# Mutating a nanobody against a phosphopantetheine-binding protein

The target, an actinomycete phosphopantetheine-binding protein: MDDAVLEKVIRRHLKNLPEDQELAPEASLKELGLDSMKAVELLFDLEDELGIALPDNAMTRETFATPASLKQVLLDAAAVS

The starting nanobody: QVQLQESGGGLVQTGGSLRLSCKASGRDLSDTVIAWSRQAPGKQREFVASIKWSDGSTYYSGSVKGRFTVSRDNAKETVYLQMNDLKPEDSAVYYCAAFVFDDYDPSNRIYHYWGRGTQVTVSS

Here is the predicted structure of the unmutated complex.
Amino acid sequence: MDDAVLEKVIRRHLKNLPEDQELAPEASLKELGLDSMKAVELLFDLEDELGIALPDNAMTRETFATPASLKQVLLDAAAVS
Amino acid sequence: QVQLQESGGGLVQTGGSLRLSCKASGRDLSDTVIAWSRQAPGKQREFVASIKWSDGSTYYSGSVKGRFTVSRDNAKETVYLQMNDLKPEDSAVYYCAAFVFDDYDPSNRIYHYWGRGTQVTVSS
Repeated sequence: MDDAVLEKVIRRHLKNLPEDQELAPEASLKELGLDSMKAVELLFDLEDELGIALPDNAMTRETFATPASLKQVLLDAAAVS
Repeated sequence: QVQLQESGGGLVQTGGSLRLSCKASGRDLSDTVIAWSRQAPGKQREFVASIKWSDGSTYYSGSVKGRFTVSRDNAKETVYLQMNDLKPEDSAVYYCAAFVFDDYDPSNRIYHYWGRGTQVTVSS
């Protein structure tokens, strides 16, 4: 999984992150503007761009809490097969 | 719990139009995002469009933007997908899904529900 692609897709759905500011792995995505609509958009963009579908048990608010939590869930989903 | 039933699929010629319906029932739809996706045989499921129930805001995939319109009717608890200028590559089973973001649920789960799908076939 390409970390640069993941960050690019995440940034596309954040309203409150300036383009020149680093997206920290522990930053709150909700505080950076990821609402429920943006989370669904992000979910589908990740599936389209990375080919990874989230399993049912990963469909939680914690999954979308930070870039690090989302990355870990995607890595775990990609390893199952 | 949310129950979803798609309808309105069928056979249409290239350049034609169809309107799909997704009837959603079972609970209050506030904080719910309704999404349309599609899957053609042998292909990965593909996002089409979504609408946020509370304010009607929409999002479209690039492949359908400008040709498809998603809308809702609160009184009927129904989401529509108006498909115009249809092409053979739009042929697929179309699914509606509901993503429920219940802030008061202590489990922190995002519940998701899927309909059974409706077939759209675009002939050349």

Numbering is sequential along each chain, not by an antibody scheme. All structures and binding changes here come from computation, with none measured in the lab.

The target site is mostly helical. Its hydrophobic M37, V40, L43, F44, M59 and F64 lie among acidic E41, D45, E47 and D56 and basic R61. The binder starts with CDR1 (V33, A35), CDR2 (K52, Y59), framework (R45, F47) and much of CDR3 (F99 to H112) against it. Each mutant is compared with the parent sequence, the best design so far. Mutated positions are always the binder's.

## F to R at position 101, I to P at 110

One would expect this CDR3 mutant to bind much more weakly than the parent. No reliable pose emerges. F101 covered target S36 and V40, while I110 hydrogen-bonded to the target M59 backbone. Arginine brings charge to a largely nonpolar patch, and proline lacks a backbone NH, so either could be responsible.

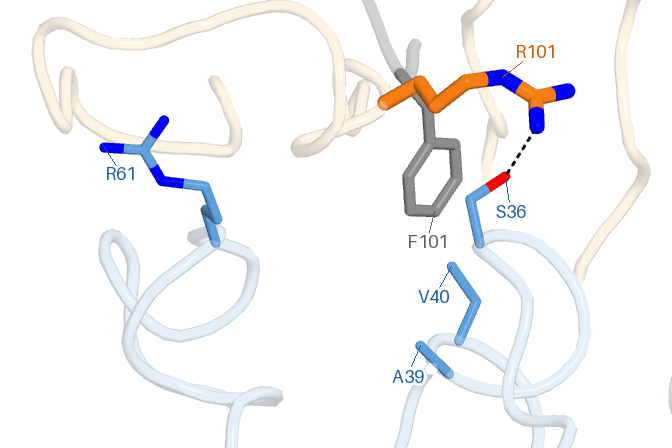
F to R at position 101 near target S36, V40 and R61, with the old side chain gray, the new orange and target residues blue. The close-ups each come from a single predicted structure, whose polar contacts are dashed; some don't hold up in repeat predictions, and the text doesn't count them.

## R to W at position 109, H to R at 112

These CDR3 mutations are predicted to benefit binding. The pose shifts, and W109 lies against target D35, S36, T60 and R61, where arginine made little contact. H112 hydrogen-bonded to target D56; the longer, charged R112 forms salt bridges with target D56 and E47 and reaches the L54 backbone. This becomes the parent.

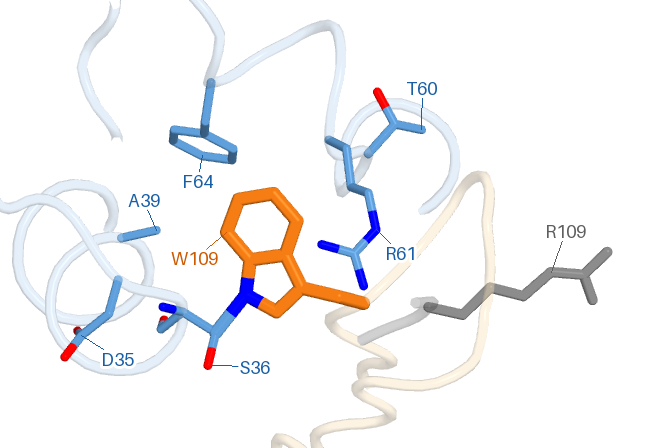
R to W at position 109, with target D35, S36, T60 and R61.

## W to R at position 109, R to A at 112

Here the modelled bond with the target is weaker than the parent's. R109 trades tryptophan's packing for a hydrogen bond to the target D56 backbone, and alanine cannot make the salt bridges. The parent stays.

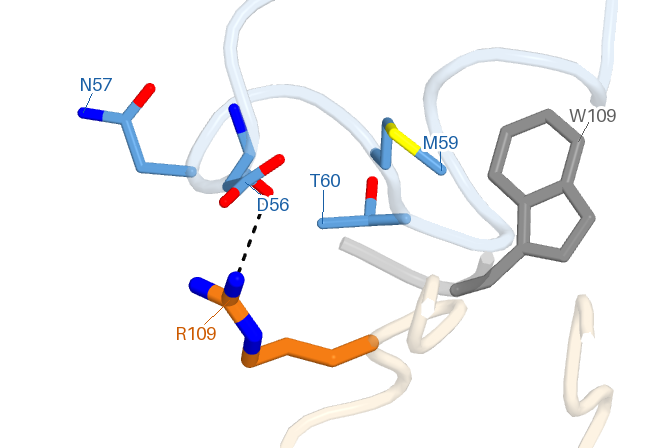
W to R at position 109, with target D56, N57 and M59.

## V to I at position 33, Y to R at 59

This mutant should bind more tightly, by prediction. In CDR1, I33 touches target M37 and F44 just as valine did. In CDR2, R59 turns a hydrogen bond with target D45 into a salt bridge and rests against target E41, plausibly suiting this acidic edge. Both mutations enter the parent.

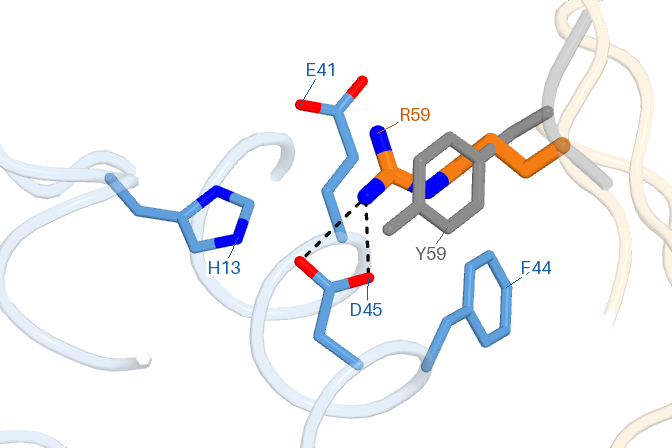
Y to R at position 59, with target E41, F44 and D45.

## R to Y at position 59, W to R at 109

These reversions are predicted to be very detrimental. In a shifted pose, Y59 loses the salt bridge to target D45 and finds no lasting partner. R109 touches target N57 in place of tryptophan's broad patch.

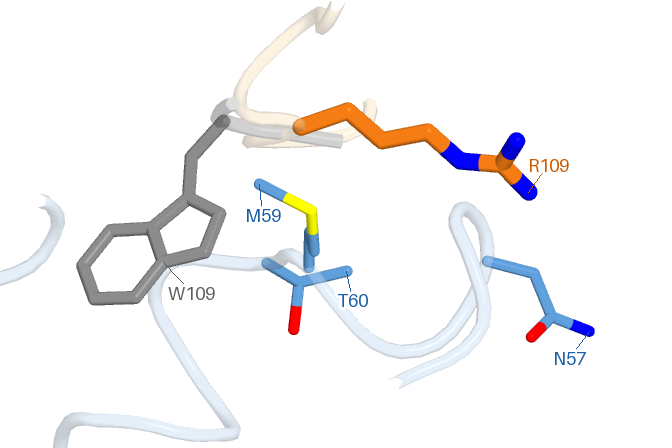
W to R at position 109, with target N57, M59 and T60.

## R to Y at position 59, D to E at 103, R to P at 112

The computed interaction is far weaker. Y59 only hydrogen-bonds to target D45, E103 in CDR3 drops aspartate's hydrogen bonds to target S36, and P112 cannot pair with target D56. Losing two salt bridges probably contributes.

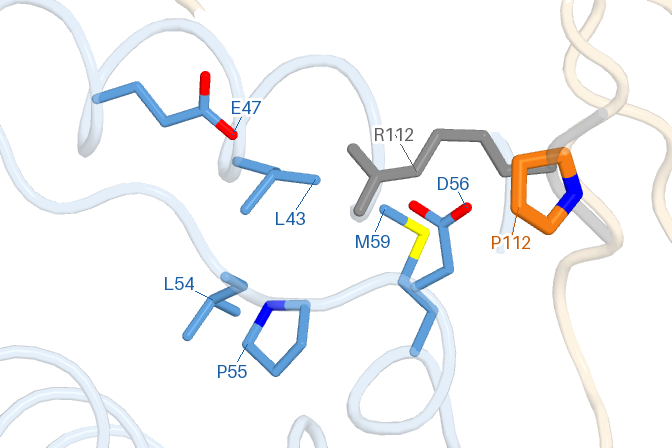
R to P at position 112, with target L54, D56 and M59.

## S to E at position 50, D to G at 102, R to L at 112

One would expect much weaker binding. E50 in CDR2 still touches target F44 but puts negative charge beside target E41. L112 meets target D56 without a salt bridge, although binder R45 gains one there. D102 had little contact to lose.

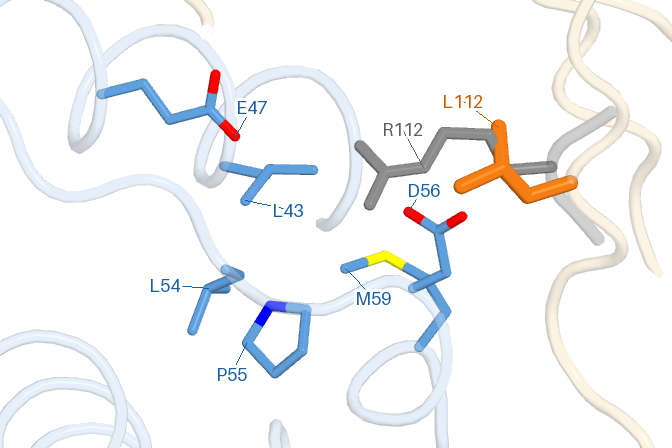
R to L at position 112, with target E47, L54 and D56.

## K to N at position 52, Y to W at 104

This pair is predicted to be roughly neutral, and the parent stays. N52 gives up lysine's salt bridge to target E41 and most contact with target M37, suggesting neither is essential. Both aromatics at CDR3 position 104 only graze target R61.

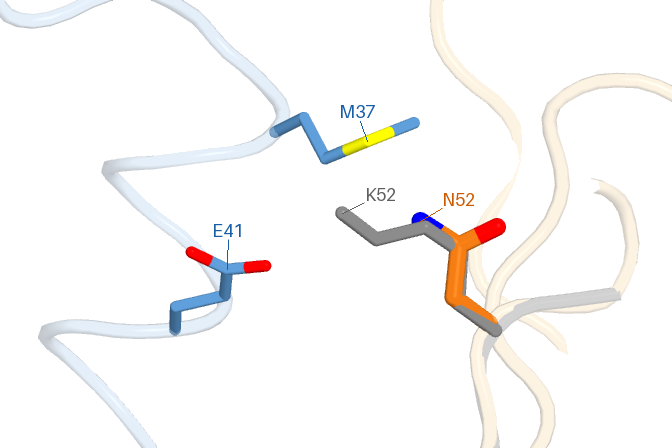
K to N at position 52, with target M37 and E41.

## S to R at position 50, W to Q at 109

The modelled bond is much weaker than the parent's. R50 gains a salt bridge with target D45, but binder R59 now sits near the like-charged target R12. Q109 touches only target T60. A new ion pair apparently does not offset these changes.

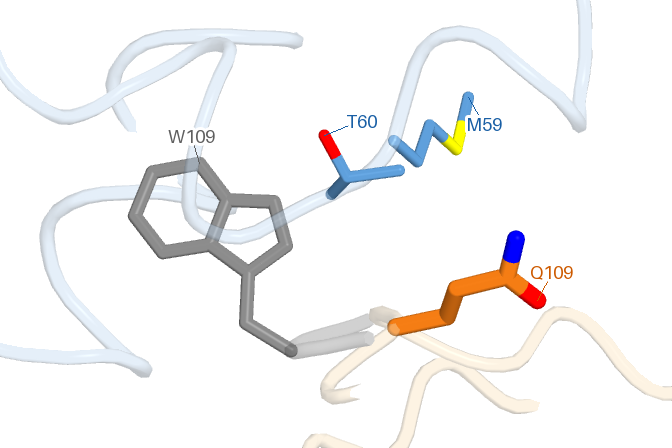
W to Q at position 109, with target M59 and T60.

## F to W at position 99, P to F at 106

Weaker binding is expected from this CDR3 mutant. W99 adds target L43 to phenylalanine's contacts with V40, F44 and M59, while position 106 stays peripheral. Binder Q44 and R45 lose hydrogen bonds to the target, so the larger ring may disturb the fit.

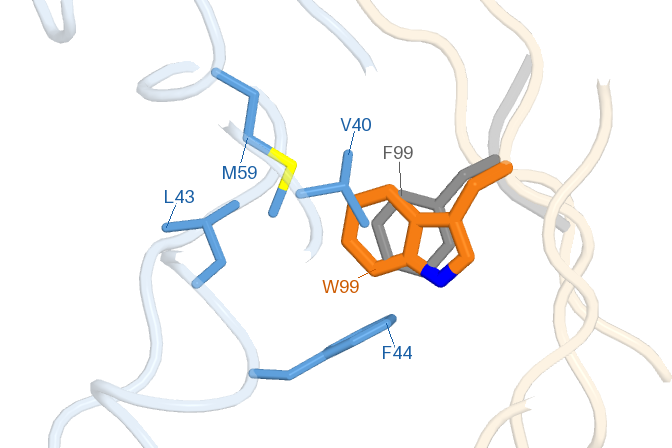
F to W at position 99, with target V40, L43, F44 and M59.

## A to E at position 35, W to Q at 109, I to H at 110

These mutations are predicted to hurt binding. E35 places an acid against target F44 and near target E47. Q109 loses tryptophan's packing, and H110 abandons isoleucine's contacts with target S36, V40 and M59.

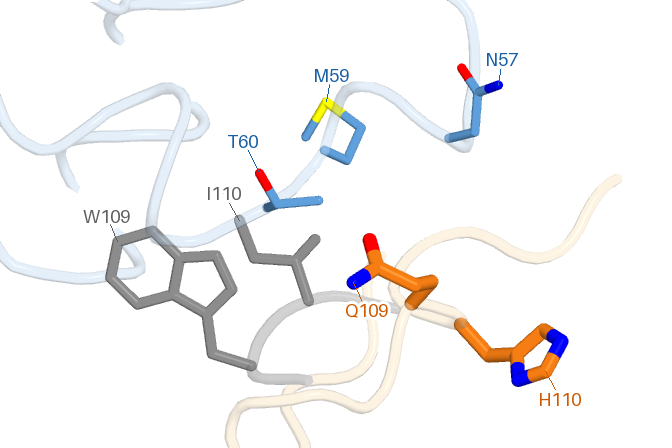
W to Q at position 109 and I to H at 110, with target M59 and T60.

## K to W at position 52, W to H at 109, R to L at 112

The computed bond is far weaker. W52 keeps target M37 but loses the salt bridge to E41, H109 has no stable contact, and L112 cannot pair with target D56. Since that E41 bridge seemed dispensable earlier, the CDR3 losses are likelier causes.

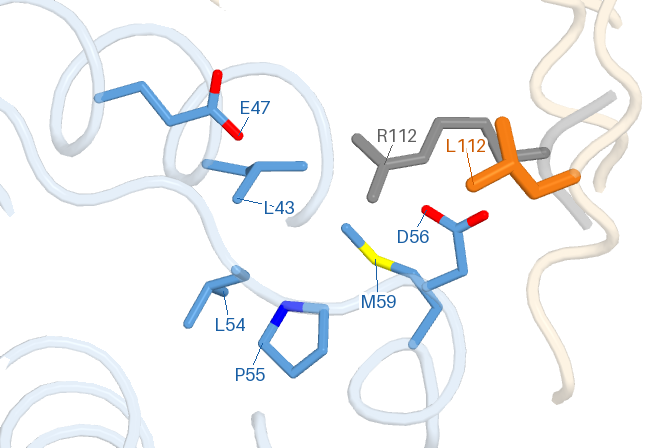
R to L at position 112, with target L54, D56 and M59.

## A to I at position 35, R to N at 59

One would expect this mutant to bind far less tightly. I35 reaches target V40 as well as F44, but its neighbour I33 loses contact with F44, perhaps through crowding. Neutral N59 replaces the salt bridge to target D45 with a hydrogen bond to E41.

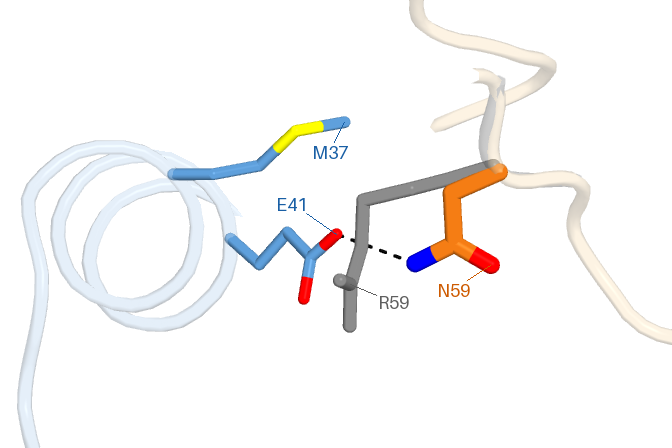
R to N at position 59, with target M37 and E41.

## F to W at position 101, S to T at 107, W to K at 109

These CDR3 mutations are predicted to be highly beneficial. The pose shifts: W101 keeps target S36 and V40, leaves M37, and takes over A39 and F64, which W109 used to cover. K109 only brushes the target, and T107 has no persistent contact. Earlier replacements of W109 may have fared poorly because nothing filled its place, though no mutant isolates this. All three enter the parent.

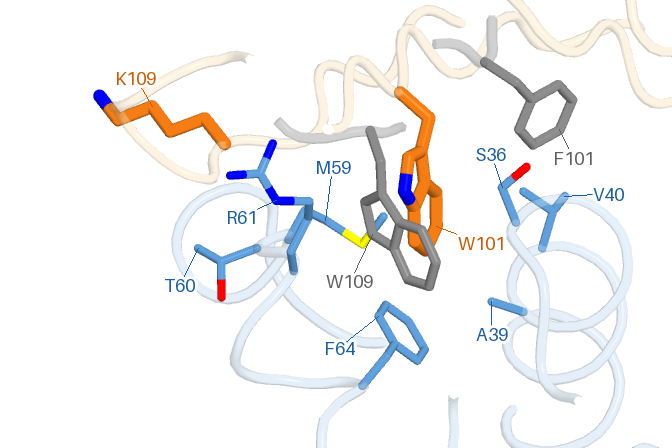
F to W at position 101 and W to K at 109, with target S36, A39, V40 and F64.

## D to H at position 103, Y to T at 104, N to F at 108

The modelled interaction is much weaker than the new parent's. D103 and N108 both hydrogen-bonded to target R61. In a shifted pose, H103 and T104 make no lasting contact, while F108 spreads over target D35, S36, A39, R61 and F64. That packing seems a poor exchange for the hydrogen bonds.

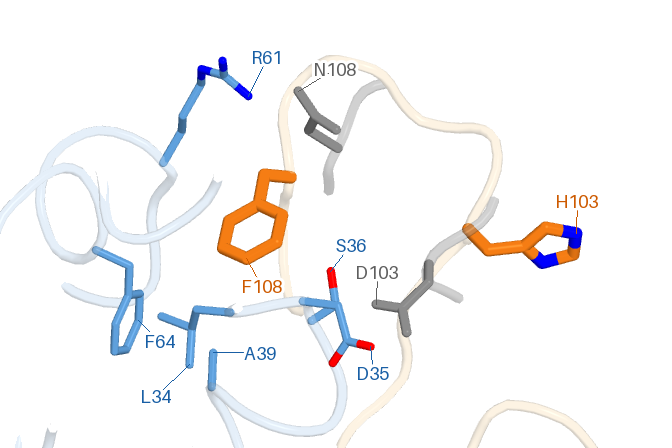
N to F at position 108 and D to H at 103, with target S36, R61 and F64.

## I to D at position 110, R to Y at 112

Far weaker binding is expected, and no trustworthy pose is found. Aspartate puts charge where isoleucine nestled against target M59 and F64, and tyrosine cannot form a salt bridge with target D56.

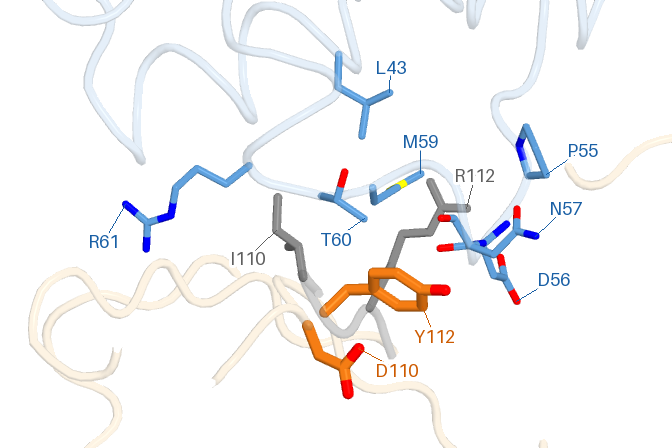
I to D at position 110 and R to Y at 112, with target D56, M59 and R61.

## D to L at position 103, R to Y at 112

This pair is predicted to be strongly detrimental. Y112 keeps target M59 but loses the bonds to L54 and D56. Binder L103 and D105 no longer make backbone hydrogen bonds to target R61, suggesting the loop has moved.

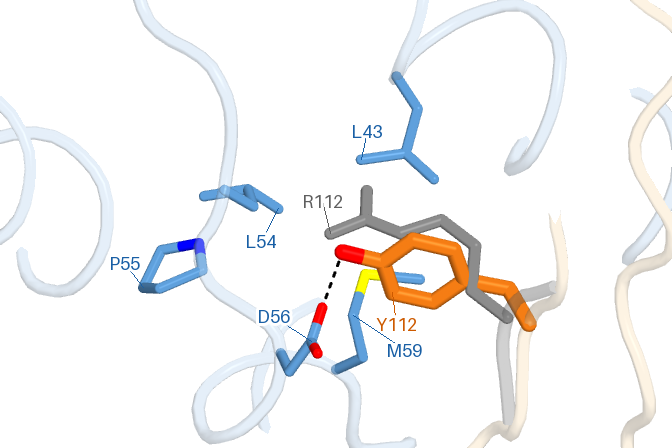
R to Y at position 112, with target L54, D56 and M59.

## I to E at position 33, R to Y at 59, R to D at 112

The computed bond is far weaker, with no dependable pose. E33 puts charge where isoleucine met target M37 and V40, Y59 removes a salt bridge now made with target E41, and D112 would presumably repel target D56.

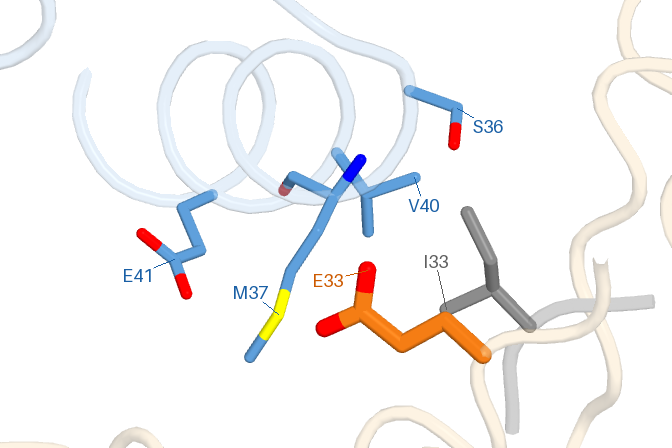
I to E at position 33, with target M37, V40 and E41.

## What this target wants

The best design overall carries I33, R59, W101, T107, K109 and R112, and is predicted, with a confident interface, to bind far better than the start: QVQLQESGGGLVQTGGSLRLSCKASGRDLSDTIIAWSRQAPGKQREFVASIKWSDGSTRYSGSVKGRFTVSRDNAKETVYLQMNDLKPEDSAVYYCAAFVWDDYDPTNKIYRYWGRGTQVTVSS

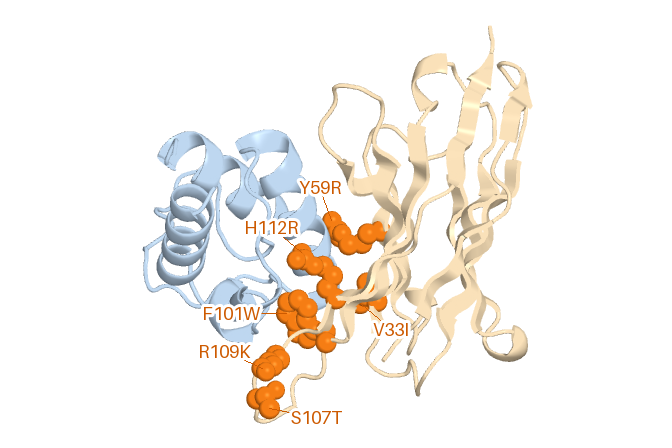
The final complex, target pale blue and binder pale orange, with side chains that differ from the start as orange spheres.

The predictions favor a hydrophobic centre: binder I33, F99, W101 and I110 cover target M37, V40, L43, F44, M59 and F64, while small A35 and framework F47 flank target F44. One CDR3 tryptophan over target A39 and F64 appears valuable, and position 101 supplies it in the best design.

At the edges they favor arginine at binder 112, facing target D56 and the L54 backbone, and at 59, facing target E41 or D45. Binder D102, D103, D105 and N108 hold target R61, largely through backbone hydrogen bonds. Positions 52 and 104 seem more tolerant.

The predictions disfavor removing either arginine, charging the hydrophobic centre, placing acids near target E41, E47 or D56, and adding bulk at binder 35 or 99. Because mutations always came in groups, each single-position preference remains an inference.